# Fitting a Minibinder to a Bacterial ArsR-Family Regulator

The chemical problem at this site was how to cover a largely greasy, helical surface interrupted by polar groups. Burying leucine, valine and phenylalanine side chains is generally favorable, but burying a serine, aspartate or arginine is costly unless it finds a new partner in place of water. The target was a bacterial transcriptional regulator of the ArsR family, and the binder was a helical protein of 66 residues.

Target sequence: MSTAARALPHPDLVDVDLPQVLFALSDPTRLHLVRELDAQGPLSVAQCQAAGGDVPKSTFSHHLRTLREAGLIWSIPDGRRRTIELRRDDVDHRFPGLLAAVLATGRGGATAPDLPDLTPAPSRSASTVRATS

Starting binder: SKEEEEILKEVKKIAKTIKNDEDMIKFLGEVYEDLKKRGFDDPEFMIKLLKVFSEVAEEKKKKKKQ

Here is the predicted structure of the unmutated complex.
């Protein structure tokens, strides 16, 4: 056991390298969870599982471990529950700009901010603007 | 799709020329922004993109030991 009583082991970010962090983010469920943690702050394990959708419980536990071992999350005991939170400051310090790059795009559950010229994808409806004739 | 595979291949090629983590992350951010602007923001594609960066970064870690 590498931590104080009741804590899971969490790596020092100096022991985590970029390929491991990128691998941890390269899964739809894990990336979505990280985005939810960024947007909402700390969540319970149950809230994270709900955000993860249809994955089996054992797969979900593996996802949380992968994120924790990559230094992306804290998994902190909170009485009989466990709170999950993004290690944003640690990751930003170790890999400046990484989370900003990966998370700024969040598929909007909310209306995404308008990025210039993002909308006209090939087969997507282009904005039919009032400026058209 | 074939278009997505070509993009991933080109991104990988460029990423291999990058020598440090800071520039790699900067390039990742630029690619993400560019692909969103072009409408390639499908979550599965963005995941494949992250996998490419992970692979390249791992290759550079191996060479850094030299």
């Amino acid at each position: 056991m590498s931590t104080a009583a009741r804590a899971l082991p969490h790596p020092d970010l100096v022991d985590v390298d970029l390929p491991q962090v990128l691998f941890a983010l390269s899964d739809p469920t894990r990336l979505h969870l990280v985005r939810e943690l960024d947007a909402q702050g700390p969540l319970s394990v149950a809230q994270c599982q709900a955000a993860g959708g249809d994955v089996p419980k054992s797969t979900f536990s593996h996802h949380l471990r992968t994120l924790r071992e990559a230094g992306l999350i804290w998994s902190i005991p909170d009485g009989r529950r466990r709170t999950i939170e993004l290690r944003r400051d640690d990751v930003d310090h170790r890999f400046p700009g990484l989370l900003a790059a990966v998370l700024a795009t969040g598929r909007g559950g909310a209306t995404a901010p308008d990025l210039p010229d993002l909308t006209p994808a090939p087969s997507r409806s282009a904005s039919t603007v009032r400026a058209t004739s | 799709s074939k278009e997505e595979e070509e993009i991933l291949k080109e991104v990988k090629k460029i990423a291999k020329t990058i020598k440090n983590d800071e520039d790699m992350i900067k390039f990742l951010g630029e690619v993400y922004e560019d692909l969103k602007k072009r409408g390639f923001d499908d979550p599965e594609f963005m995941i494949k993109l992250l996998k490419v960066f992970s692979e390249v970064a791992e290759e550079k870690k191996k060479k850094k030991k030299q």

All structures and binding outcomes here were computed, not measured. Each variant was made from, and compared with, the best design so far, called the reference. Edits always refer to the binder.

## 1. K36Y

Lys36, in binder helix 2, rested against target Leu115. With K36Y, predicted affinity held, and the reference was unchanged. The binder shifted, and Tyr36 met target Thr105 and Gly109 instead, apparently trading one contact for others of similar value.

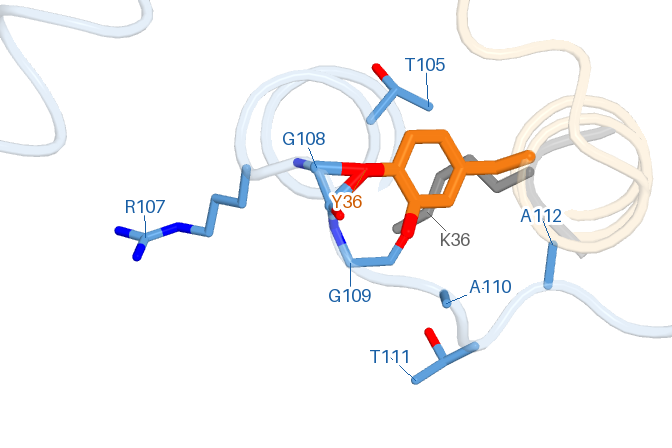
K36Y near target Thr105 and Gly109, with the old side chain gray, the new one orange and target residues blue. Throughout, dashed lines are the polar contacts of just the one model drawn; the description keeps to bonds found in a majority of the models.

## 2. L28Q and K51R

Leu28, in helix 2, grazed target Leu22, Leu98, Ala101 and Val102, while Lys51, in helix 3, lay against target Ser26. The predicted effect of the pair was much weaker binding, and it was dropped. No reliable pose emerged. A polar amide may have suited those greasy neighbors poorly, but the two edits were not separated.

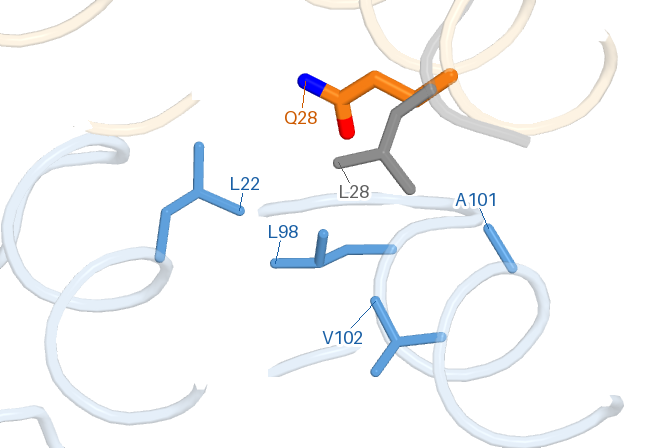
L28Q overlaid on the reference pose beside target Leu22, Leu98, Ala101 and Val102.

## 3. F27Y

Phe27, in helix 2, had no consistent contact with the target. In terms of predicted binding, F27Y was an improvement, and it became the reference. The binder moved, and Tyr27 lay against target Pro120 and Pro122. Aromatic rings stack well with proline, which may have helped, although the contacts showed no specific role for the added hydroxyl.

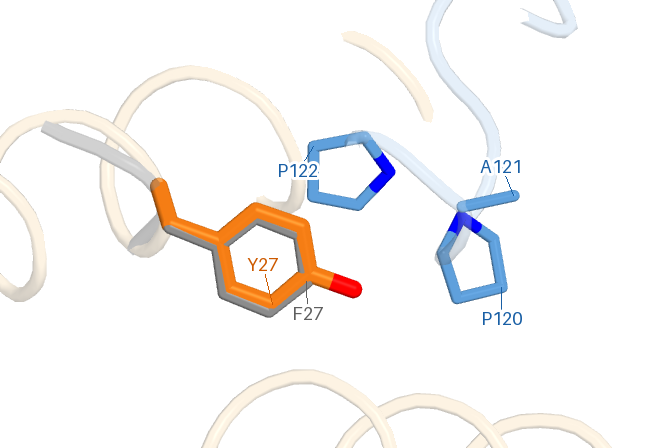
F27Y beside target Pro120, Ala121 and Pro122.

## 4. D34G

Asp34, in helix 2, brushed target Asp117 and Leu118. D34G was predicted to weaken binding and was not kept. Gly34 lost touch with the target. In the shifted complex, binder Ile14 and Tyr27 reached Leu118, but binder Tyr32 lost its hydrogen bond to target Arg35. Glycine's flexibility may have loosened the helix.

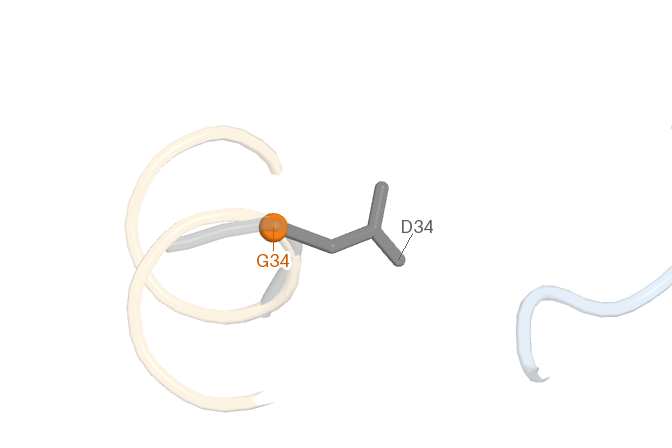
D34G, with no target residue close enough to be drawn.

## 5. I47F and E58I

In helix 3, Ile47 nestled against target Ser26, Asp27, Pro28 and Leu31, and Glu58 against target Pro19. As a result of these edits, predicted affinity decreased, so the reference stood. Phe47 retained only Asp27 and Pro28, and Ile58 just skimmed Pro19. Binder Phe40 and Asp41 reached target Pro113 and Arg107 as the complex shifted. Either edit could have loosened the fit of helix 3.

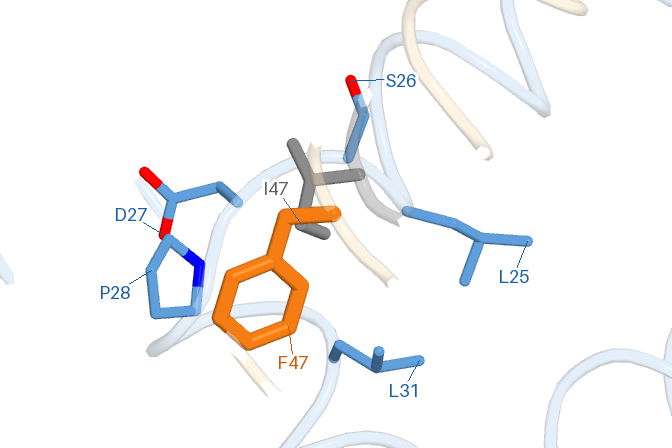
I47F beside target Ser26, Asp27, Pro28 and Leu31.

## 6. L50F

Leu50, in helix 3, sat against target Leu25 and Ser26. The expected effect of L50F was far weaker binding, and it was discarded. The complex could not be modelled with confidence. Since phenylalanine is also hydrophobic, its larger, flatter shape was the probable difficulty.

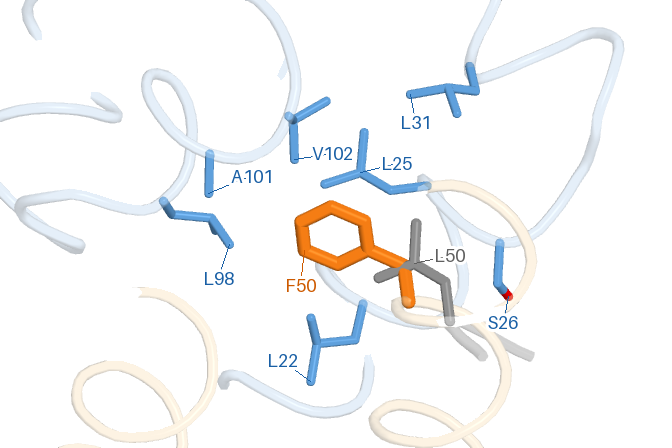
L50F among target Leu22, Leu25, Ser26, Leu31 and Val102.

## 7. E33I

Glu33, in helix 2, made only glancing contact with target Ala104. For predicted binding, E33I was a large step backward, and it was not retained. The binder shifted, and Ile33 found no lasting partner. So small a contact change did not explain so large a loss.

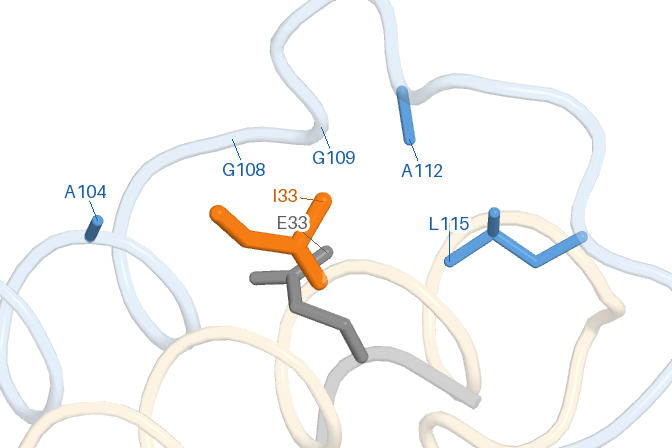
E33I near target Ala104, Gly108, Gly109 and Leu115.

## 8. L50D and F53M

Leu50 contacted target Leu25 and Ser26, while Phe53, a turn further along helix 3, grazed target Leu22. The pair was predicted to weaken binding greatly and was set aside. No dependable pose was found. Burying a charge at position 50 was a plausible cause, though F53M may have contributed.

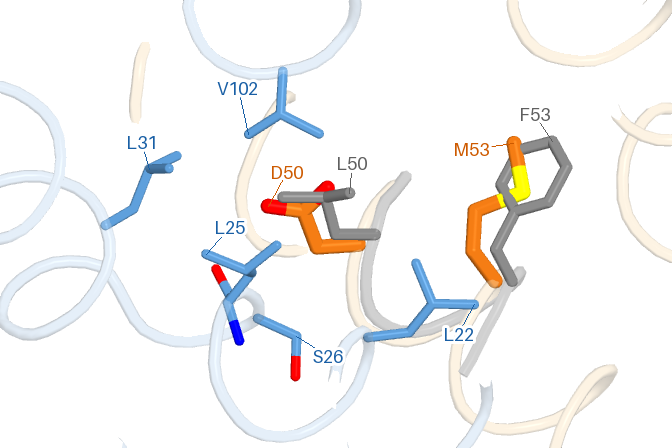
L50D and F53M overlaid on the reference pose near target Leu22, Leu25 and Ser26.

## 9. Y32L

Tyr32, in helix 2, hydrogen-bonded to target Arg35 and leaned on target Ala101 and Ala104. As a result of Y32L, predicted affinity increased, making this the new reference. Leu32 gave up the hydrogen bond and settled against Ala101 and Val102. A compact aliphatic group probably fitted these small nonpolar residues well enough to outweigh that loss.

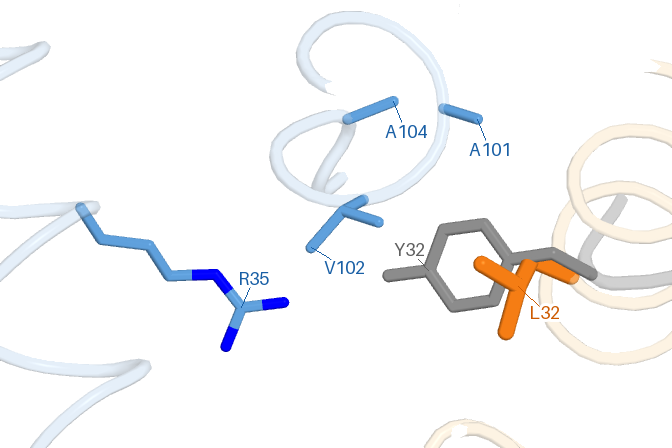
Y32L beside target Arg35, Ala101, Val102 and Ala104.

## 10. D34M

In the current reference, Asp34 rested on target Leu118. The computed effect of D34M was neither stronger nor weaker binding, so aspartate stayed. Met34 met target Pro116, while binder Met46 and Lys51 gained contacts with target Arg35 and Ser26. Together with D34G, this suggested that the charge was dispensable provided the replacement supported a helix.

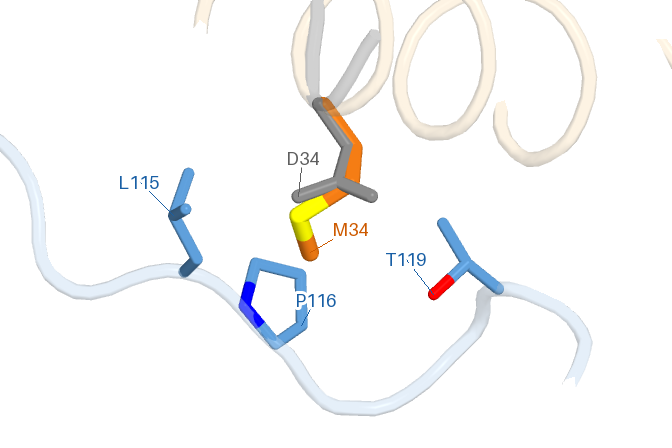
D34M near target Leu115, Pro116 and Thr119.

## 11. D41Y

Asp41, in the loop between helices 2 and 3, had no regular target partner. In modelled binding, D41Y fell behind the reference and was dropped. Tyr41 only brushed target Arg107. Binder Ile7 and Phe40 reached target Pro116 and Pro113, and binder Gly39 formed a backbone hydrogen bond with target Ala110. These gains left the decline unexplained, though aspartate may have helped shape the loop.

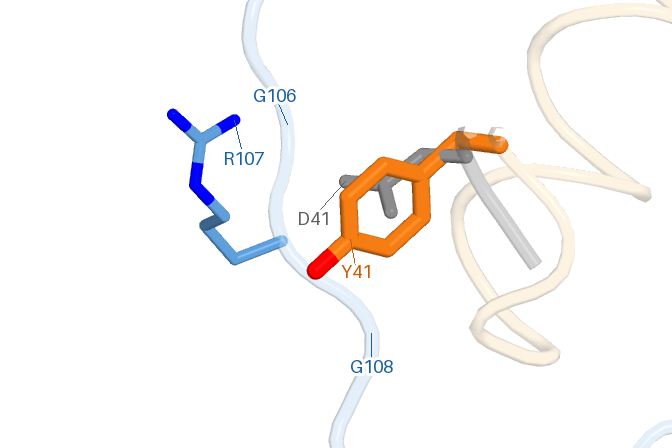
D41Y beside target Gly106, Arg107 and Gly108.

## 12. K61Y

Lys61, in helix 3, lay against target Asp17 and Pro19 and formed a salt bridge with Asp17. K61Y was predicted to leave binding about the same, and lysine was kept. Tyr61 preserved both contacts without the salt bridge, and binder Ile14 reached target Leu118. Packing may have compensated for an ion pair that was worth little at the interface's edge.

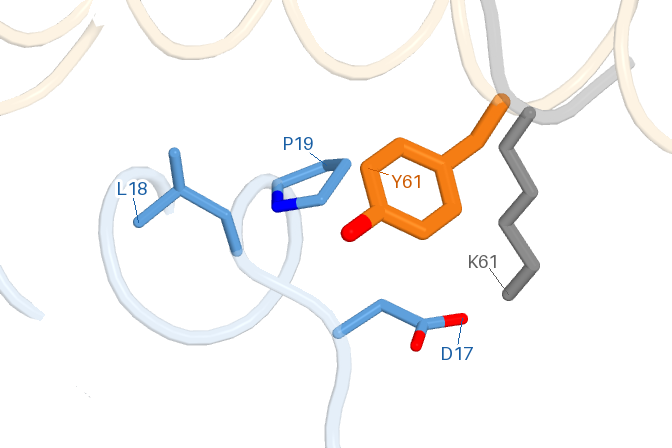
K61Y beside target Asp17, Leu18 and Pro19.

## 13. P43H and S54L

Pro43, early in helix 3, made no persistent target contact. Ser54, in the same helix, touched target Leu22 and hydrogen-bonded to the backbone of target Pro19 and Phe23. With both edits, predicted affinity increased, and the pair entered the reference.

His43 lay against target Pro28, Leu31 and His32, forming hydrogen bonds to the Pro28 backbone and to target Arg35. Leu54 replaced serine's hydrogen bonds with nonpolar contact across Pro19, Leu22 and Phe23. Each residue seemed to match its surroundings, but neither could be credited alone.

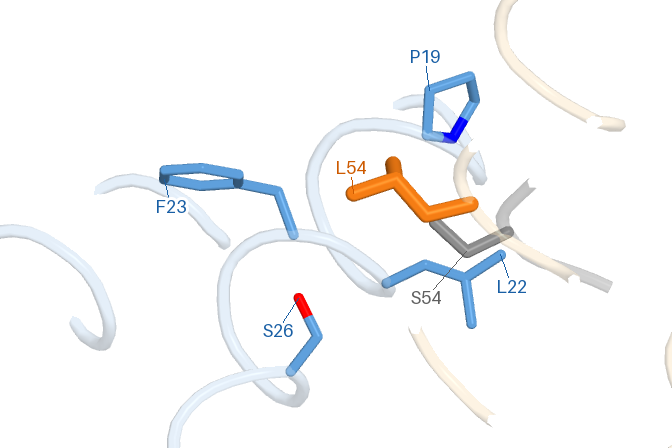
S54L beside target Pro19, Leu22, Phe23 and Ser26.

## 14. L28K

Leu28 lightly contacted target Leu22 and Leu98. The expected effect of L28K was much weaker binding, and it was rejected. The binder adopted a different pose, with Lys28 against target Phe23 and hydrogen-bonded to target Ser26, including its backbone. As the glutamine variant had hinted, this position probably needed to be nonpolar, perhaps to support the binder's own core too.

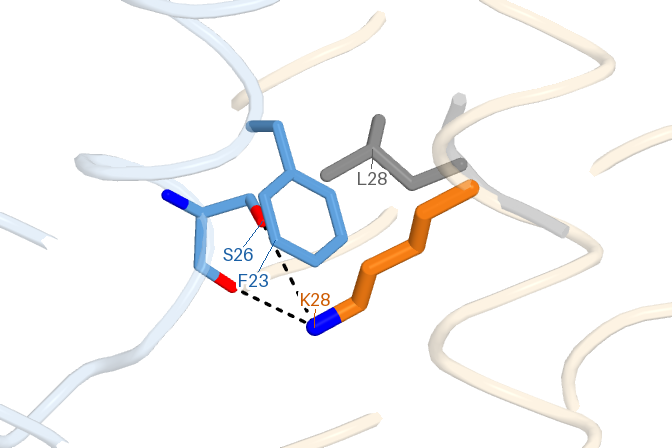
L28K beside target Phe23 and Ser26.

## 15. M46V

Met46, in helix 3, rested against target Leu31. In predicted binding, M46V was neither a gain nor a loss, so methionine remained. The shorter Val46 grazed target Leu31, Arg35 and Thr105. As the binder shifted, its Leu32 and Asp41 reached Thr105, and Asp41 hydrogen-bonded to the backbone of target Gly106. Binder Ile25 left target Gly97, and His43 lost its bond to Arg35. The changes apparently balanced.

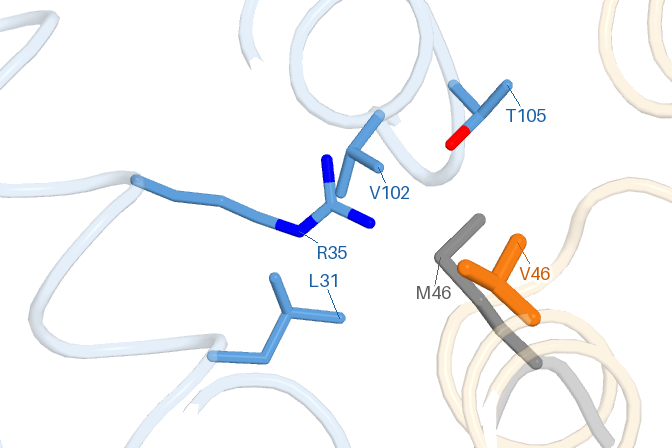
M46V near target Leu31, Arg35, Val102 and Thr105.

## 16. H43I and I47H

His43 touched target Pro28, Leu31 and His32, with hydrogen bonds to Pro28 and Arg35, while Ile47 covered target Ser26 through Pro28 and Leu31. Exchanging the two was predicted to weaken binding greatly, and the reference stood. Ile43 kept the packing but could not form the hydrogen bonds, and His47 lost Leu31. In the shifted complex, binder Tyr27 and Leu50 reached target Leu118 and Leu31. Polar and nonpolar groups were probably misplaced, though either edit might have dominated.

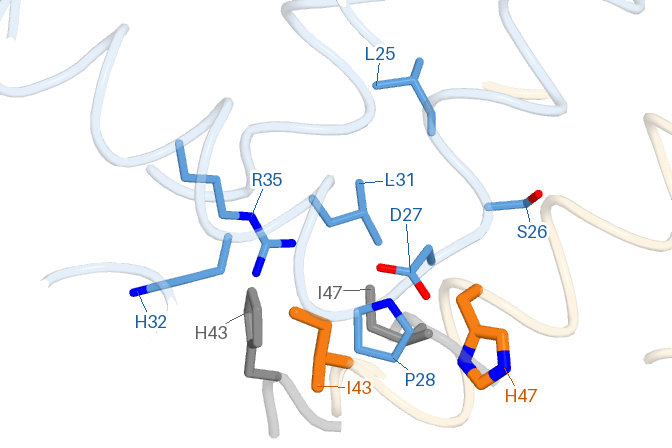
H43I and I47H near target Ser26, Pro28, Leu31, His32 and Arg35.

## What the target wants from a binder

The best design came from variant 13 and carried F27Y, Y32L, P43H and S54L. Its interface was modelled confidently, and its predicted binding was far better than that of the start.

Final binder: SKEEEEILKEVKKIAKTIKNDEDMIKYLGEVLEDLKKRGFDDHEFMIKLLKVFLEVAEEKKKKKKQ

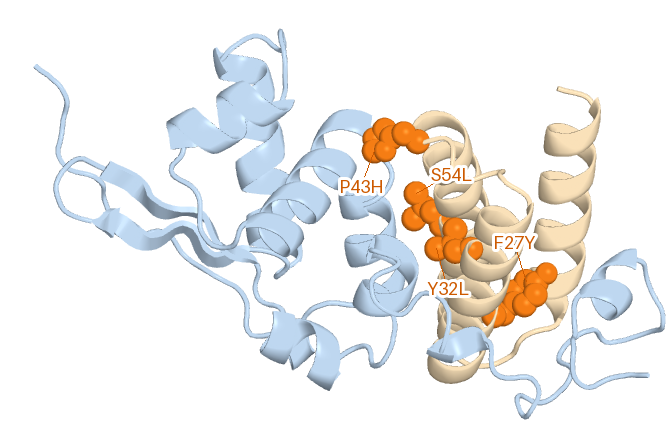
The final complex, with the target pale blue, the binder pale orange and side chains changed from the start as orange spheres.

The predictions favored aliphatic side chains across the interface. In binder helix 2, Met24 and Ile25 covered target Leu18, with Ile25 also reaching Phe95 and Leu98, while Leu32 fitted Ala101 and Val102. In helix 3, Ile47 and Leu50 covered the target from Leu25 to Leu31, and Leu54 met Pro19, Leu22 and Phe23. Binder His43, introduced together with Leu54, supplied a ring capable of both packing and hydrogen bonding near target Pro28 and Arg35. Tyrosine was preferred to phenylalanine at binder position 27, although its proline contacts were not evident in the final model.

Binder positions 36, 46 and 61 tolerated the substitutions tried. The predictions argued against lysine at 28, phenylalanine at 50, isoleucine at 33, glycine at 34 and tyrosine at 41. Less certainly, because the edits came in pairs, they also disfavored glutamine at 28, aspartate at 50 and aromatic rings at 47.